The target was a thioredoxin family protein from Terriglobales.

Target sequence: MKHLSTFASLALALTLTAIPTFRAQAQAPGRRHIYSETANPVADVNAAIAKAKAEHKRVLIDAGGDWCGDCQVLDIYFRQQPNEALLDKNFVVVHIYTDSELGVNKAAAAKYGIPINKGVPALSVLDGNGKIIHSQQTGEFNDMRHMDSPSVTEFLNHWKG

Starting minibinder: MRDVKEYVGPDALLFYIDGVAFPVDLRGEPLFDPSDPEERADPEIRALLRRLAARVRRRRRRRRR

In silico complex, binder last:
């Protein structure tokens, strides 16, 4: 214990553990990251189904891309109240990247009945067993670009369990 | 003056300009590819979005305006 009385200073070489650069990895201006282009969408949906079953929630699948203005609008509405609270309480949200021109994740979208070739964002709702409860095939919920936040609230209230 | 509505979020702004929604960051830069004609963000709209975002930033700093 003798060096405690001398120079703790030395011991702390202090070193250098305070390199905070990782926290500051800024997102590029002009884009919010919502959809992963490299994620495995089937694995993500399977994990979401398991979580939804465990928590007595439904799965909300949102298919789109970060480049899509309507997709960004939807995400902004999801983060507004009461939508954020409704999502947290009633859903496990899964974002699936799609690019219908290149066919990225097209098979996964087809598996869940999502008509990505007609436009994004495209939504579906599954139950805790992975059964499709709703697919965006009706006109009243397909035009996300012209929906407002209360319209999103109405959708969430309708499809929550 | 155009018909403009706004929503202010923690990391994004939303402006409705003549019924079309435009998502931008807090500095007014598009959260979408503005060169894509389907996004309807020609140079006039982009300049307007920047001015609108600047007004929001000034109001938030002053608060009681």
């Amino acid at each position: 214990m003798k060096h405690l009385s001398t120079f703790a200073s030395l011991a702390l070489a202090l070193t250098l553990t305070a390199i905070p650069t990782f926290r500051a990895q800024a997102q590029a201006p002009g884009r919010r990251h919502i959809y992963s282009e490299t994620a495995n969408p089937v694995a993500d949906v399977n994990a979401a189904i398991a979580k939804a079953k465990a928590e007595h929630k439904r799965v909300l699948i949102d298919a789109g891309g970060d480049w899509c203005g309507d997709c960004q609008v939807l995400d902004i509405y999801f983060r507004q109240q009461p939508n954020e609270a409704l999502l947290d309480k009633n859903f496990v949200v899964v974002h699936i990247y799609t690019d219908s021109e290149l066919g990225v994740n097209k098979a996964a979208a087809a598996k869940y009945g999502i008509p990505i070739n007609k436009g994004v964002p495209a939504l579906s709702v599954l139950d805790g067993n992975g059964k499709i409860i709703h697919s965006q095939q009706t006109g009243e919920f397909n035009d996300m670009r012209h929906m407002d936040s209360p319209s999103v609230t109405e959708f969430l209230n309708h499809w929550k369990g | 003056m155009r018909d403009v509505k706004e929503y202010v979020g923690p990391d994004a702004l939303l402006f409705y300009i003549d019924g079309v929604a435009f998502p931008v960051d807090l500095r007014g830069e598009p959260l979408f590819d503005p060169s894509d004609p389907e996004e309807r963000a020609d140079p006039e709209i982009r300049a307007l979005l920047r001015r609108l975002a600047a007004r929001v930033r000034r109001r938030r700093r002053r608060r009681r305006r």

Every structure and outcome here reflects a model's prediction of the interface, and none was measured in a lab.

## Step 1: Position 8

We began with glutamate in place of Val8, a residue in the binder's first strand with no lasting hold on the target. With this replacement, predicted affinity stayed about where it was. The glutamate found no partner either, so the starting design remained the parent, the best design so far.

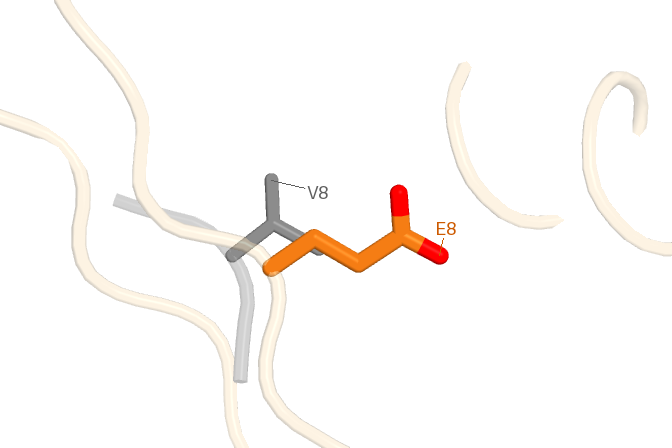
Glutamate in place of Val8, with the old side chain gray and the new one orange; target residues, blue in these close-ups, are too distant to appear. Only one of the repeated predictions is pictured each time, with dashes for its possible hydrogen bonds; some don't hold up in repeat predictions, and the text doesn't count them.

## Step 2: Positions 11 and 13

Next came tryptophan in place of Asp11 and histidine in place of Leu13. Asp11, in a loop, formed a salt bridge with the target's Arg32, while Leu13, in the second strand, grazed its Ile76.

The pair rendered the binder less potent in the prediction and was dropped. The model could not place this variant reliably. Losing the salt bridge may have hurt, but so may the histidine.

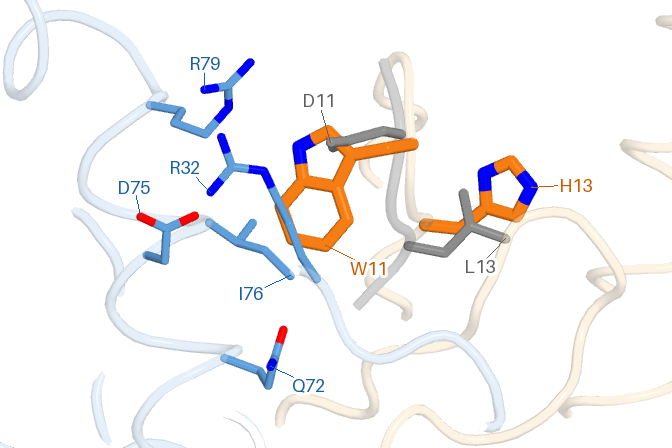
Tryptophan in place of Asp11 and histidine in place of Leu13, with target Arg32, Ile76 and Arg79.

## Step 3: Position 43

This step put alanine in place of Pro43, which sat in the second helix without steady target contact. Against the parent, predicted binding came out better, and the variant became the new parent.

Alanine made no contact either, and the binder's Tyr16 stopped packing against target Tyr77, so the contacts did not explain the gain. Alanine may simply have suited the helix better.

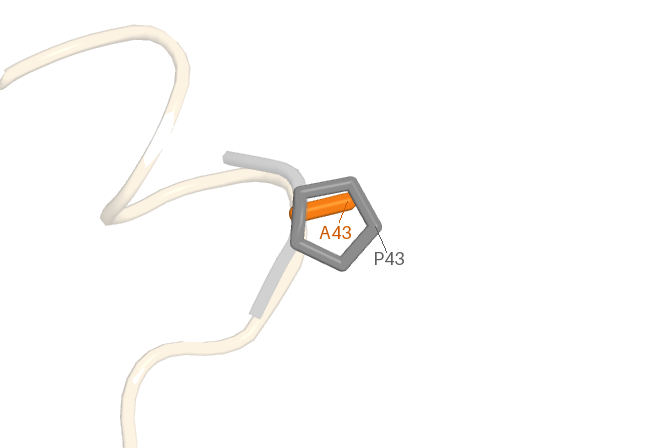
Alanine in place of Pro43, with no target residue near enough to draw.

## Step 4: Positions 11 and 23

Here we had tryptophan in place of Asp11 and tyrosine in place of Pro23. Asp11 now paired with the target's Arg32 and Arg79, and Pro23, in the third strand, rested on its Gln72 and Val73.

This pair was worth a look because it sharply impaired predicted binding, and it was discarded. No dependable arrangement of the complex emerged. Lost charge pairing and crowding against the target's helix were both plausible causes.

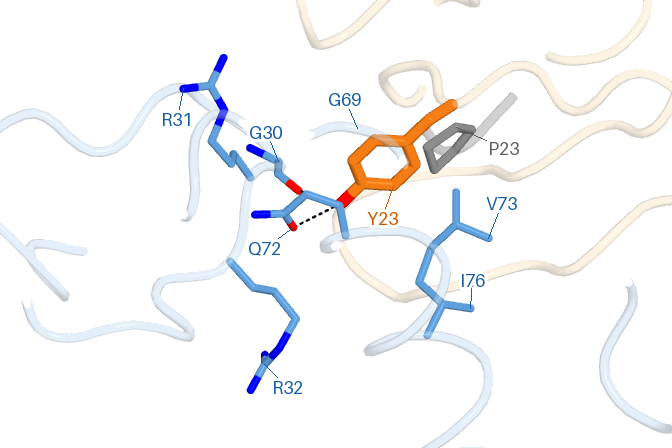
Tyrosine in place of Pro23, with target Gly69, Gln72, Val73 and Ile76.

## Step 5: Position 39

Then came proline in place of Glu39, in the first helix. The glutamate hydrogen-bonded to the backbone of target Gly69 and held target Arg145 by a salt bridge and a backbone hydrogen bond.

Introducing proline decreased the predicted affinity, so the parent stayed. The binding geometry became uncertain, perhaps because proline has neither a charge nor a backbone NH and can distort a helix.

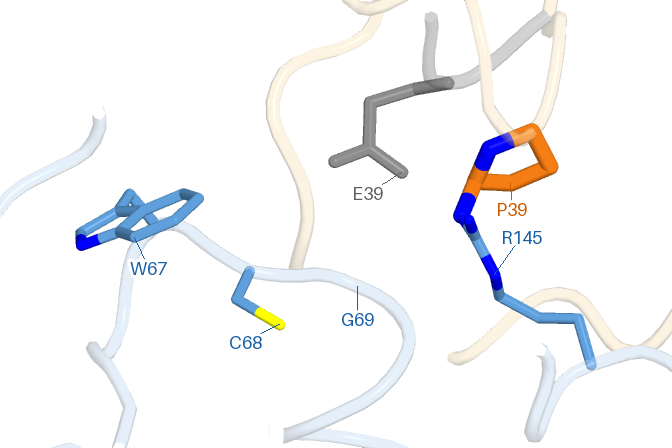
Proline in place of Glu39, with target Trp67, Cys68, Gly69 and Arg145.

## Step 6: Positions 9 and 35

This step combined methionine in place of Gly9, in the first strand, with threonine in place of Ser35, in a loop. Neither original residue consistently touched the target. The computed result was tighter binding, and both replacements were carried forward.

Met9 lay against target Arg79, while Thr35 made no contact. The binder's Lys5 gained a salt bridge to target Asp148, and its Tyr7 hydrogen-bonded to that aspartate and packed on target Ser149. Some contacts went, including binder Tyr16's hydrogen bond to target Tyr77. A better-seated first strand was a likely explanation, though neither replacement was tested alone.

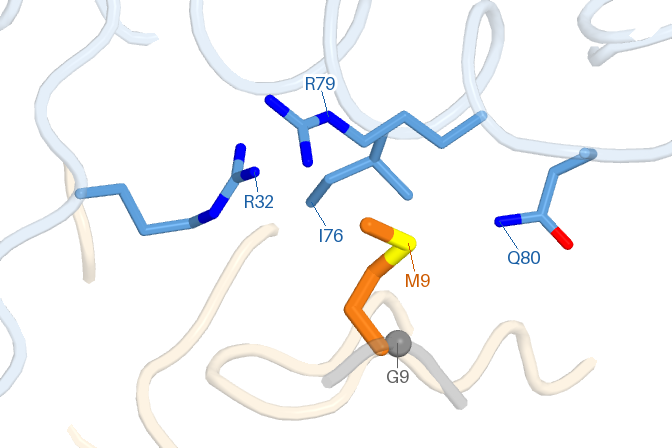
Methionine in place of Gly9, with the old binder laid onto the new pose, near target Ile76, Arg79 and Gln80.

## Step 7: Positions 16 and 38

Next were arginine in place of Tyr16 and phenylalanine in place of Glu38. Tyr16, in the second strand, leaned on the target's Met147 and Asp148, and Glu38, in the first helix, brushed its Arg145. With these replacements, predicted affinity hardly moved, and neither was kept.

Arg16 hydrogen-bonded to target Tyr77 and the Met147 backbone while lying against Asp148, and Phe38 packed on target Arg145. But the binder's Lys5 and Tyr7 lost their bonds to Asp148, so gains and losses may have cancelled.

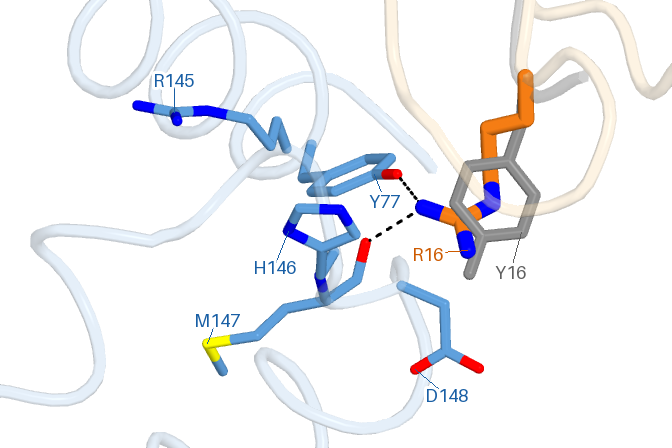
Arginine in place of Tyr16, with target Tyr77, Met147 and Asp148.

## Step 8: Position 32

We then had alanine in place of Phe32, a binder loop residue that covered target Gly69. This rendered the binder far less potent in the prediction, and the parent stood.

Ala32 touched target Cys68 instead, and binder Asp33 engaged target Trp67. Farther away, the binder's Lys5 and Tyr7 let go of target Asp148 and Ser149. Removing the ring apparently affected the fit well beyond its own loop.

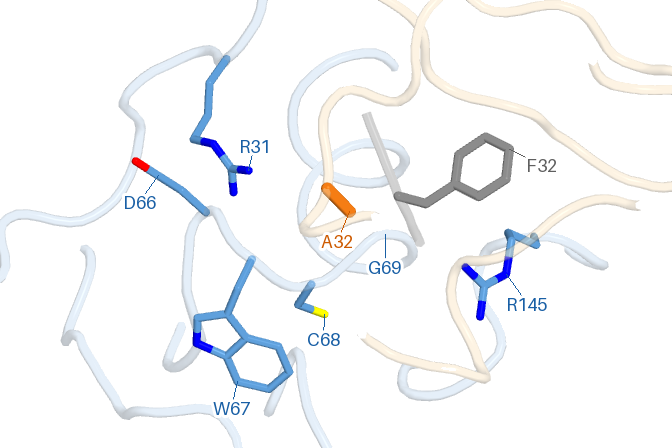
Alanine in place of Phe32, with target Trp67, Cys68 and Gly69.

## Step 9: Positions 23 and 61

This step put alanine in place of Pro23 and tyrosine in place of Arg61. Pro23 sat against the target's Gln72 and Val73, whereas Arg61, in the second helix, had no regular partner on the target.

Compared with the parent, predicted binding was much worse, and the variant was set aside. The model settled on no convincing complex. Proline's compact, rigid ring was the likelier loss, although the tyrosine could have contributed.

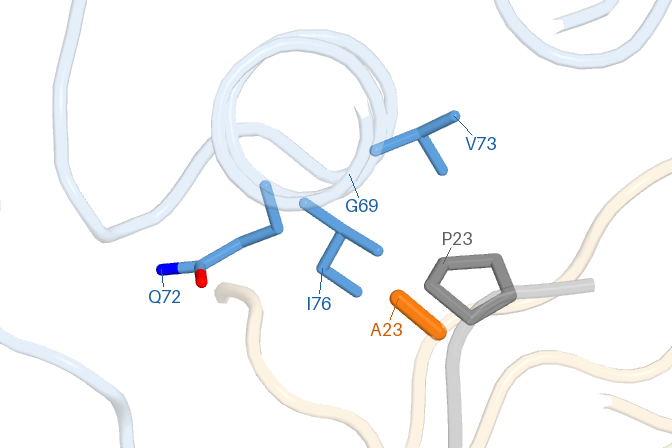
Alanine in place of Pro23, with target Gln72, Val73 and Ile76.

## Step 10: Positions 16 and 32

Two earlier replacements now met: arginine in place of Tyr16 and alanine in place of Phe32. In the parent, Tyr16 contacted target Met147 and Asp148, and Phe32 contacted target Gly69. The combination deserved a look because it improved predicted binding, and it became the parent.

Arg16 again hydrogen-bonded to target Tyr77 and the Met147 backbone, and Ala32 touched target Cys68. This time the binder's Lys5 and Tyr7 kept their hold on target Asp148. Since alanine alone had fared so badly, arginine evidently compensated, perhaps because its long, positive side chain anchored the binder beside that aspartate.

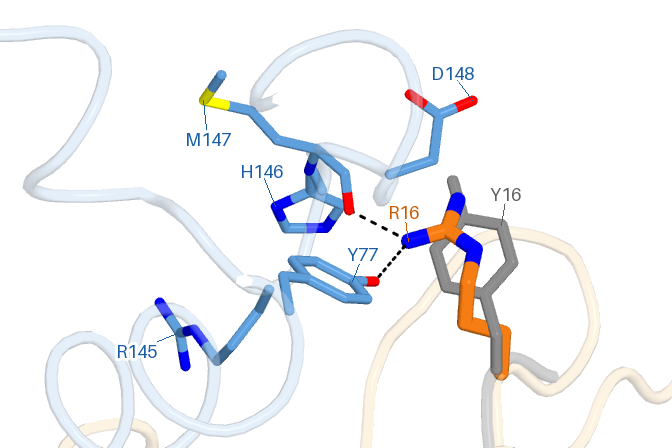
Arginine in place of Tyr16, shown with target Tyr77, Arg145, Met147 and Asp148.

## Step 11: Positions 31 and 32

Within one binder loop came tryptophan in place of Leu31 and lysine in place of Ala32. The leucine packed against the target's Arg32 and Gln72, and the alanine against its Cys68. Introducing the pair greatly decreased predicted affinity, and it was not retained.

Trp31 spread across target Arg31, Trp67, Cys68, Gly69 and Gln72, while Lys32 only skimmed target Arg31. The binder shifted, pulling its Arg16 from the target's Met147 backbone and its Pro23 from target Gln72. The added bulk probably displaced contacts that mattered more.

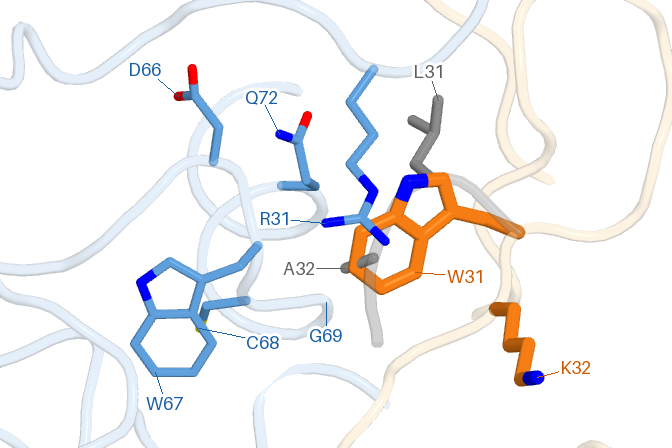
Tryptophan in place of Leu31 and lysine in place of Ala32, with the old binder laid onto the new pose, near target Arg31, Trp67 and Gln72.

## Step 12: Positions 7 and 39

Next came glutamine in place of Tyr7 and tryptophan in place of Glu39. Tyr7 lay across the target's Tyr77, Gln80 and Ser149, and Glu39 paired with its Arg145. The computation gave much weaker binding, leaving the parent unchanged.

Gln7 reached only target Gln80, with a hydrogen bond. Trp39 touched target Gly69, Asp70, Val73 and Arg145 but could not form a salt bridge. As in step 5, losing that charge may have been costly, though the missing tyrosine ring could share the blame.

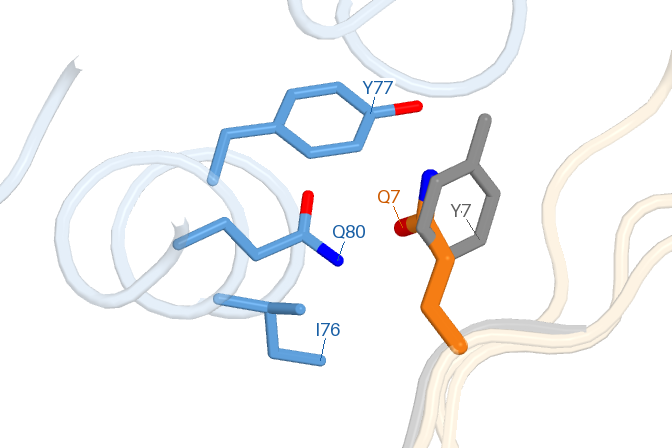
Glutamine in place of Tyr7, with the old binder laid onto the new pose, near target Ile76, Tyr77 and Gln80.

## Step 13: Position 11

This step placed tyrosine in place of Asp11, which packed against target Arg32 and formed a salt bridge with it. With tyrosine, the predicted affinity fell, and the aspartate stayed.

Tyr11 rested on target Ala28 instead. Binder Glu38 gained a salt bridge to target Arg145 but also approached the like-charged target Asp70. Together with both tryptophan variants, this suggested that a small acid suited position 11 better than an aromatic ring.

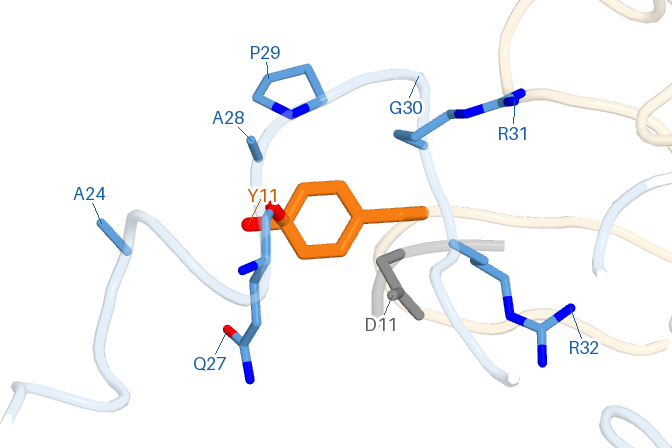
Tyrosine in place of Asp11, with target Ala28, Arg31 and Arg32.

## Step 14: Positions 7 and 16

We then had arginine in place of Tyr7 and glutamate in place of Arg16. Tyr7 touched the target's Tyr77, Gln80 and Ser149, while Arg16 engaged its Tyr77, Met147 and Asp148. These replacements rendered the binder much less potent in the model and were dropped.

Arg7 lost Ser149, Glu16 kept only the hydrogen bond to Tyr77, and binder Leu14 left target Val73. An acid near target Asp148 was plausibly repelled, though its effect was not isolated.

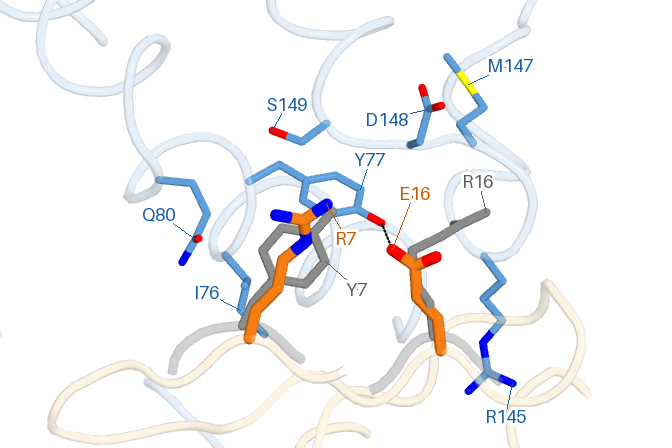
Arginine in place of Tyr7 and glutamate in place of Arg16, with target Tyr77, Gln80, Met147 and Asp148.

## Step 15: Positions 23 and 32

Here were isoleucine in place of Pro23, which lay on target Gln72 and Val73, and leucine in place of Ala32, which lay on target Cys68. Relative to the parent, predicted binding was worse, so neither was adopted.

Ile23 additionally reached target Ile76, and Leu32 moved to target Gly69, but binder Leu31 lost target Gln72. The larger side chains may have disturbed a snug fit.

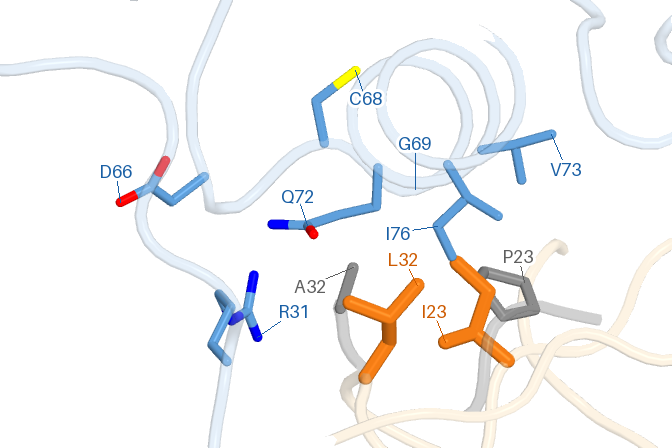
Isoleucine in place of Pro23 and leucine in place of Ala32, with target Cys68, Gly69, Gln72, Val73 and Ile76.

## Step 16: Positions 9 and 32

This step brought aspartate in place of Met9 and phenylalanine in place of Ala32. Met9 by now nestled against the target's Ile76 and Arg79, and Ala32 against its Cys68. The pair merited a look because it severely impaired predicted binding, and the parent remained.

The binder's placement was too uncertain to read contacts. Phe32 had been tolerated alongside Arg16 in step 7, so suspicion fell more on putting a short, charged side chain beside hydrophobic Ile76.

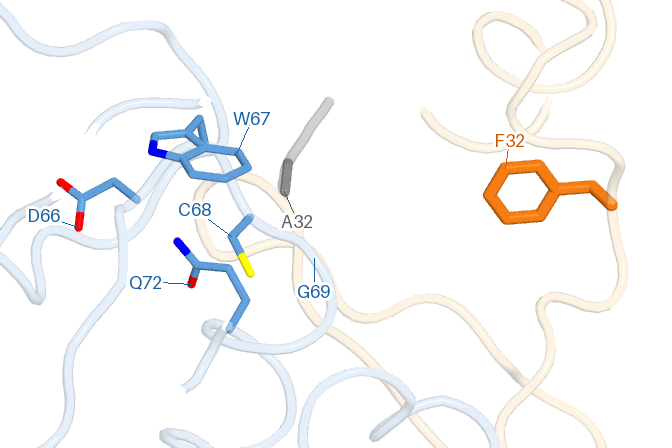
Phenylalanine in place of Ala32, with the variant laid onto the earlier design's pose, near target Trp67, Cys68 and Gly69.

## Step 17: Positions 7 and 32

Then came threonine in place of Tyr7, which spanned target Tyr77, Gln80 and Ser149, and asparagine in place of Ala32, which touched target Cys68. Introducing them left predicted affinity essentially unchanged, and the parent was kept.

Thr7 retained only Gln80, and Asn32 sat on target Gly69. Binder Asp11 gained a salt bridge to target Arg79, and binder Arg16 hydrogen-bonded to the target's Arg145 backbone. These adjustments may have offset the lost packing, so the tyrosine did not appear indispensable.

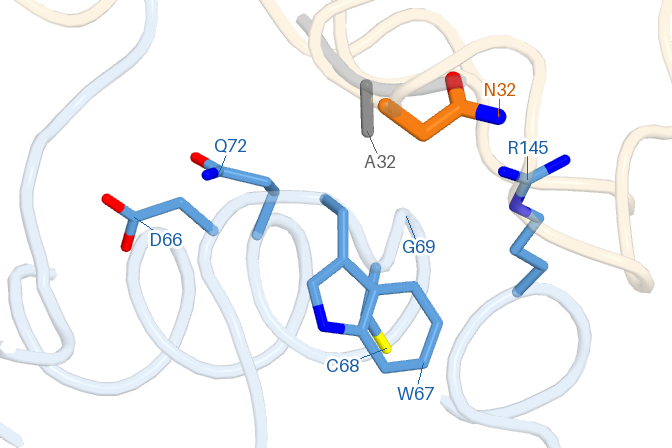
Asparagine in place of Ala32, with target Trp67, Cys68 and Gly69.

## Step 18: Position 8

This step returned to glutamate in place of Val8, which still had no stable target contact. The computed outcome was tighter binding, and the replacement was kept.

Glu8 only brushed target Gln80, too little to explain the gain. The same replacement had been neutral in step 1, so its value apparently depended on the intervening changes.

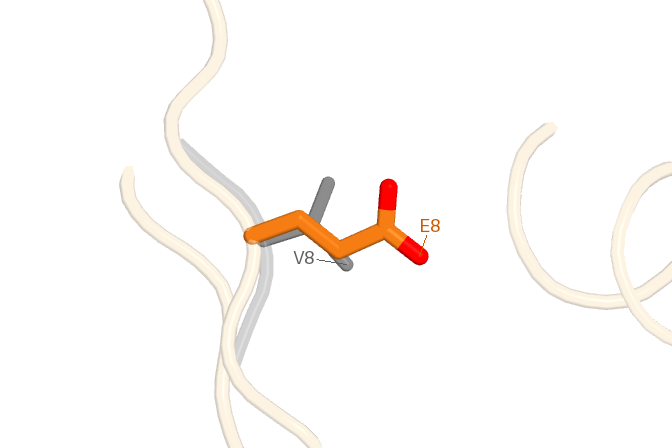
Glutamate in place of Val8, with no target residue close enough to be drawn.

## The resulting design

The variant from step 18 was the best overall, carrying Glu8, Met9, Arg16, Ala32, Thr35 and Ala43. It was predicted to bind far better than the starting design, with a confidently modelled interface.

Final sequence: MRDVKEYEMPDALLFRIDGVAFPVDLRGEPLADPTDPEERADAEIRALLRRLAARVRRRRRRRRR

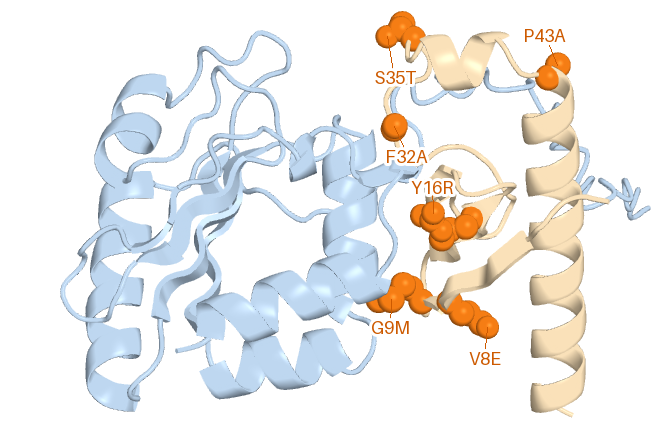
The whole final complex, with the target pale blue, the binder pale orange and side chains that differ from the start as orange spheres.

## What the target wanted

The predictions favored nonpolar binder side chains along the target helix running through Gln72, Val73, Ile76, Tyr77 and Arg79. Met9, Leu14, Ala21, Pro23 and Leu31 supplied that packing, and Tyr7 extended it toward target Gln80 and Ser149. Every variant that replaced Pro23 fared worse, though each carried a second replacement.

Around this core, they favored complementary charges: binder Asp11 facing target Arg32, Glu39 facing target Arg145, and Lys5 and Arg16 facing target Asp148. Arg16 also hydrogen-bonded to target Tyr77 and the Met147 backbone, and alanine at binder position 32 was favored only in its company.

The predictions argued against aromatic rings at binder position 11 and proline at 39. Less certainly, because these came in pairs, they disfavored acids at 9 or 16 and bulky rings at 23, 31 or 39. Touching more of the target was not enough, and the favored designs preserved both the close packing and the charge pairs around it.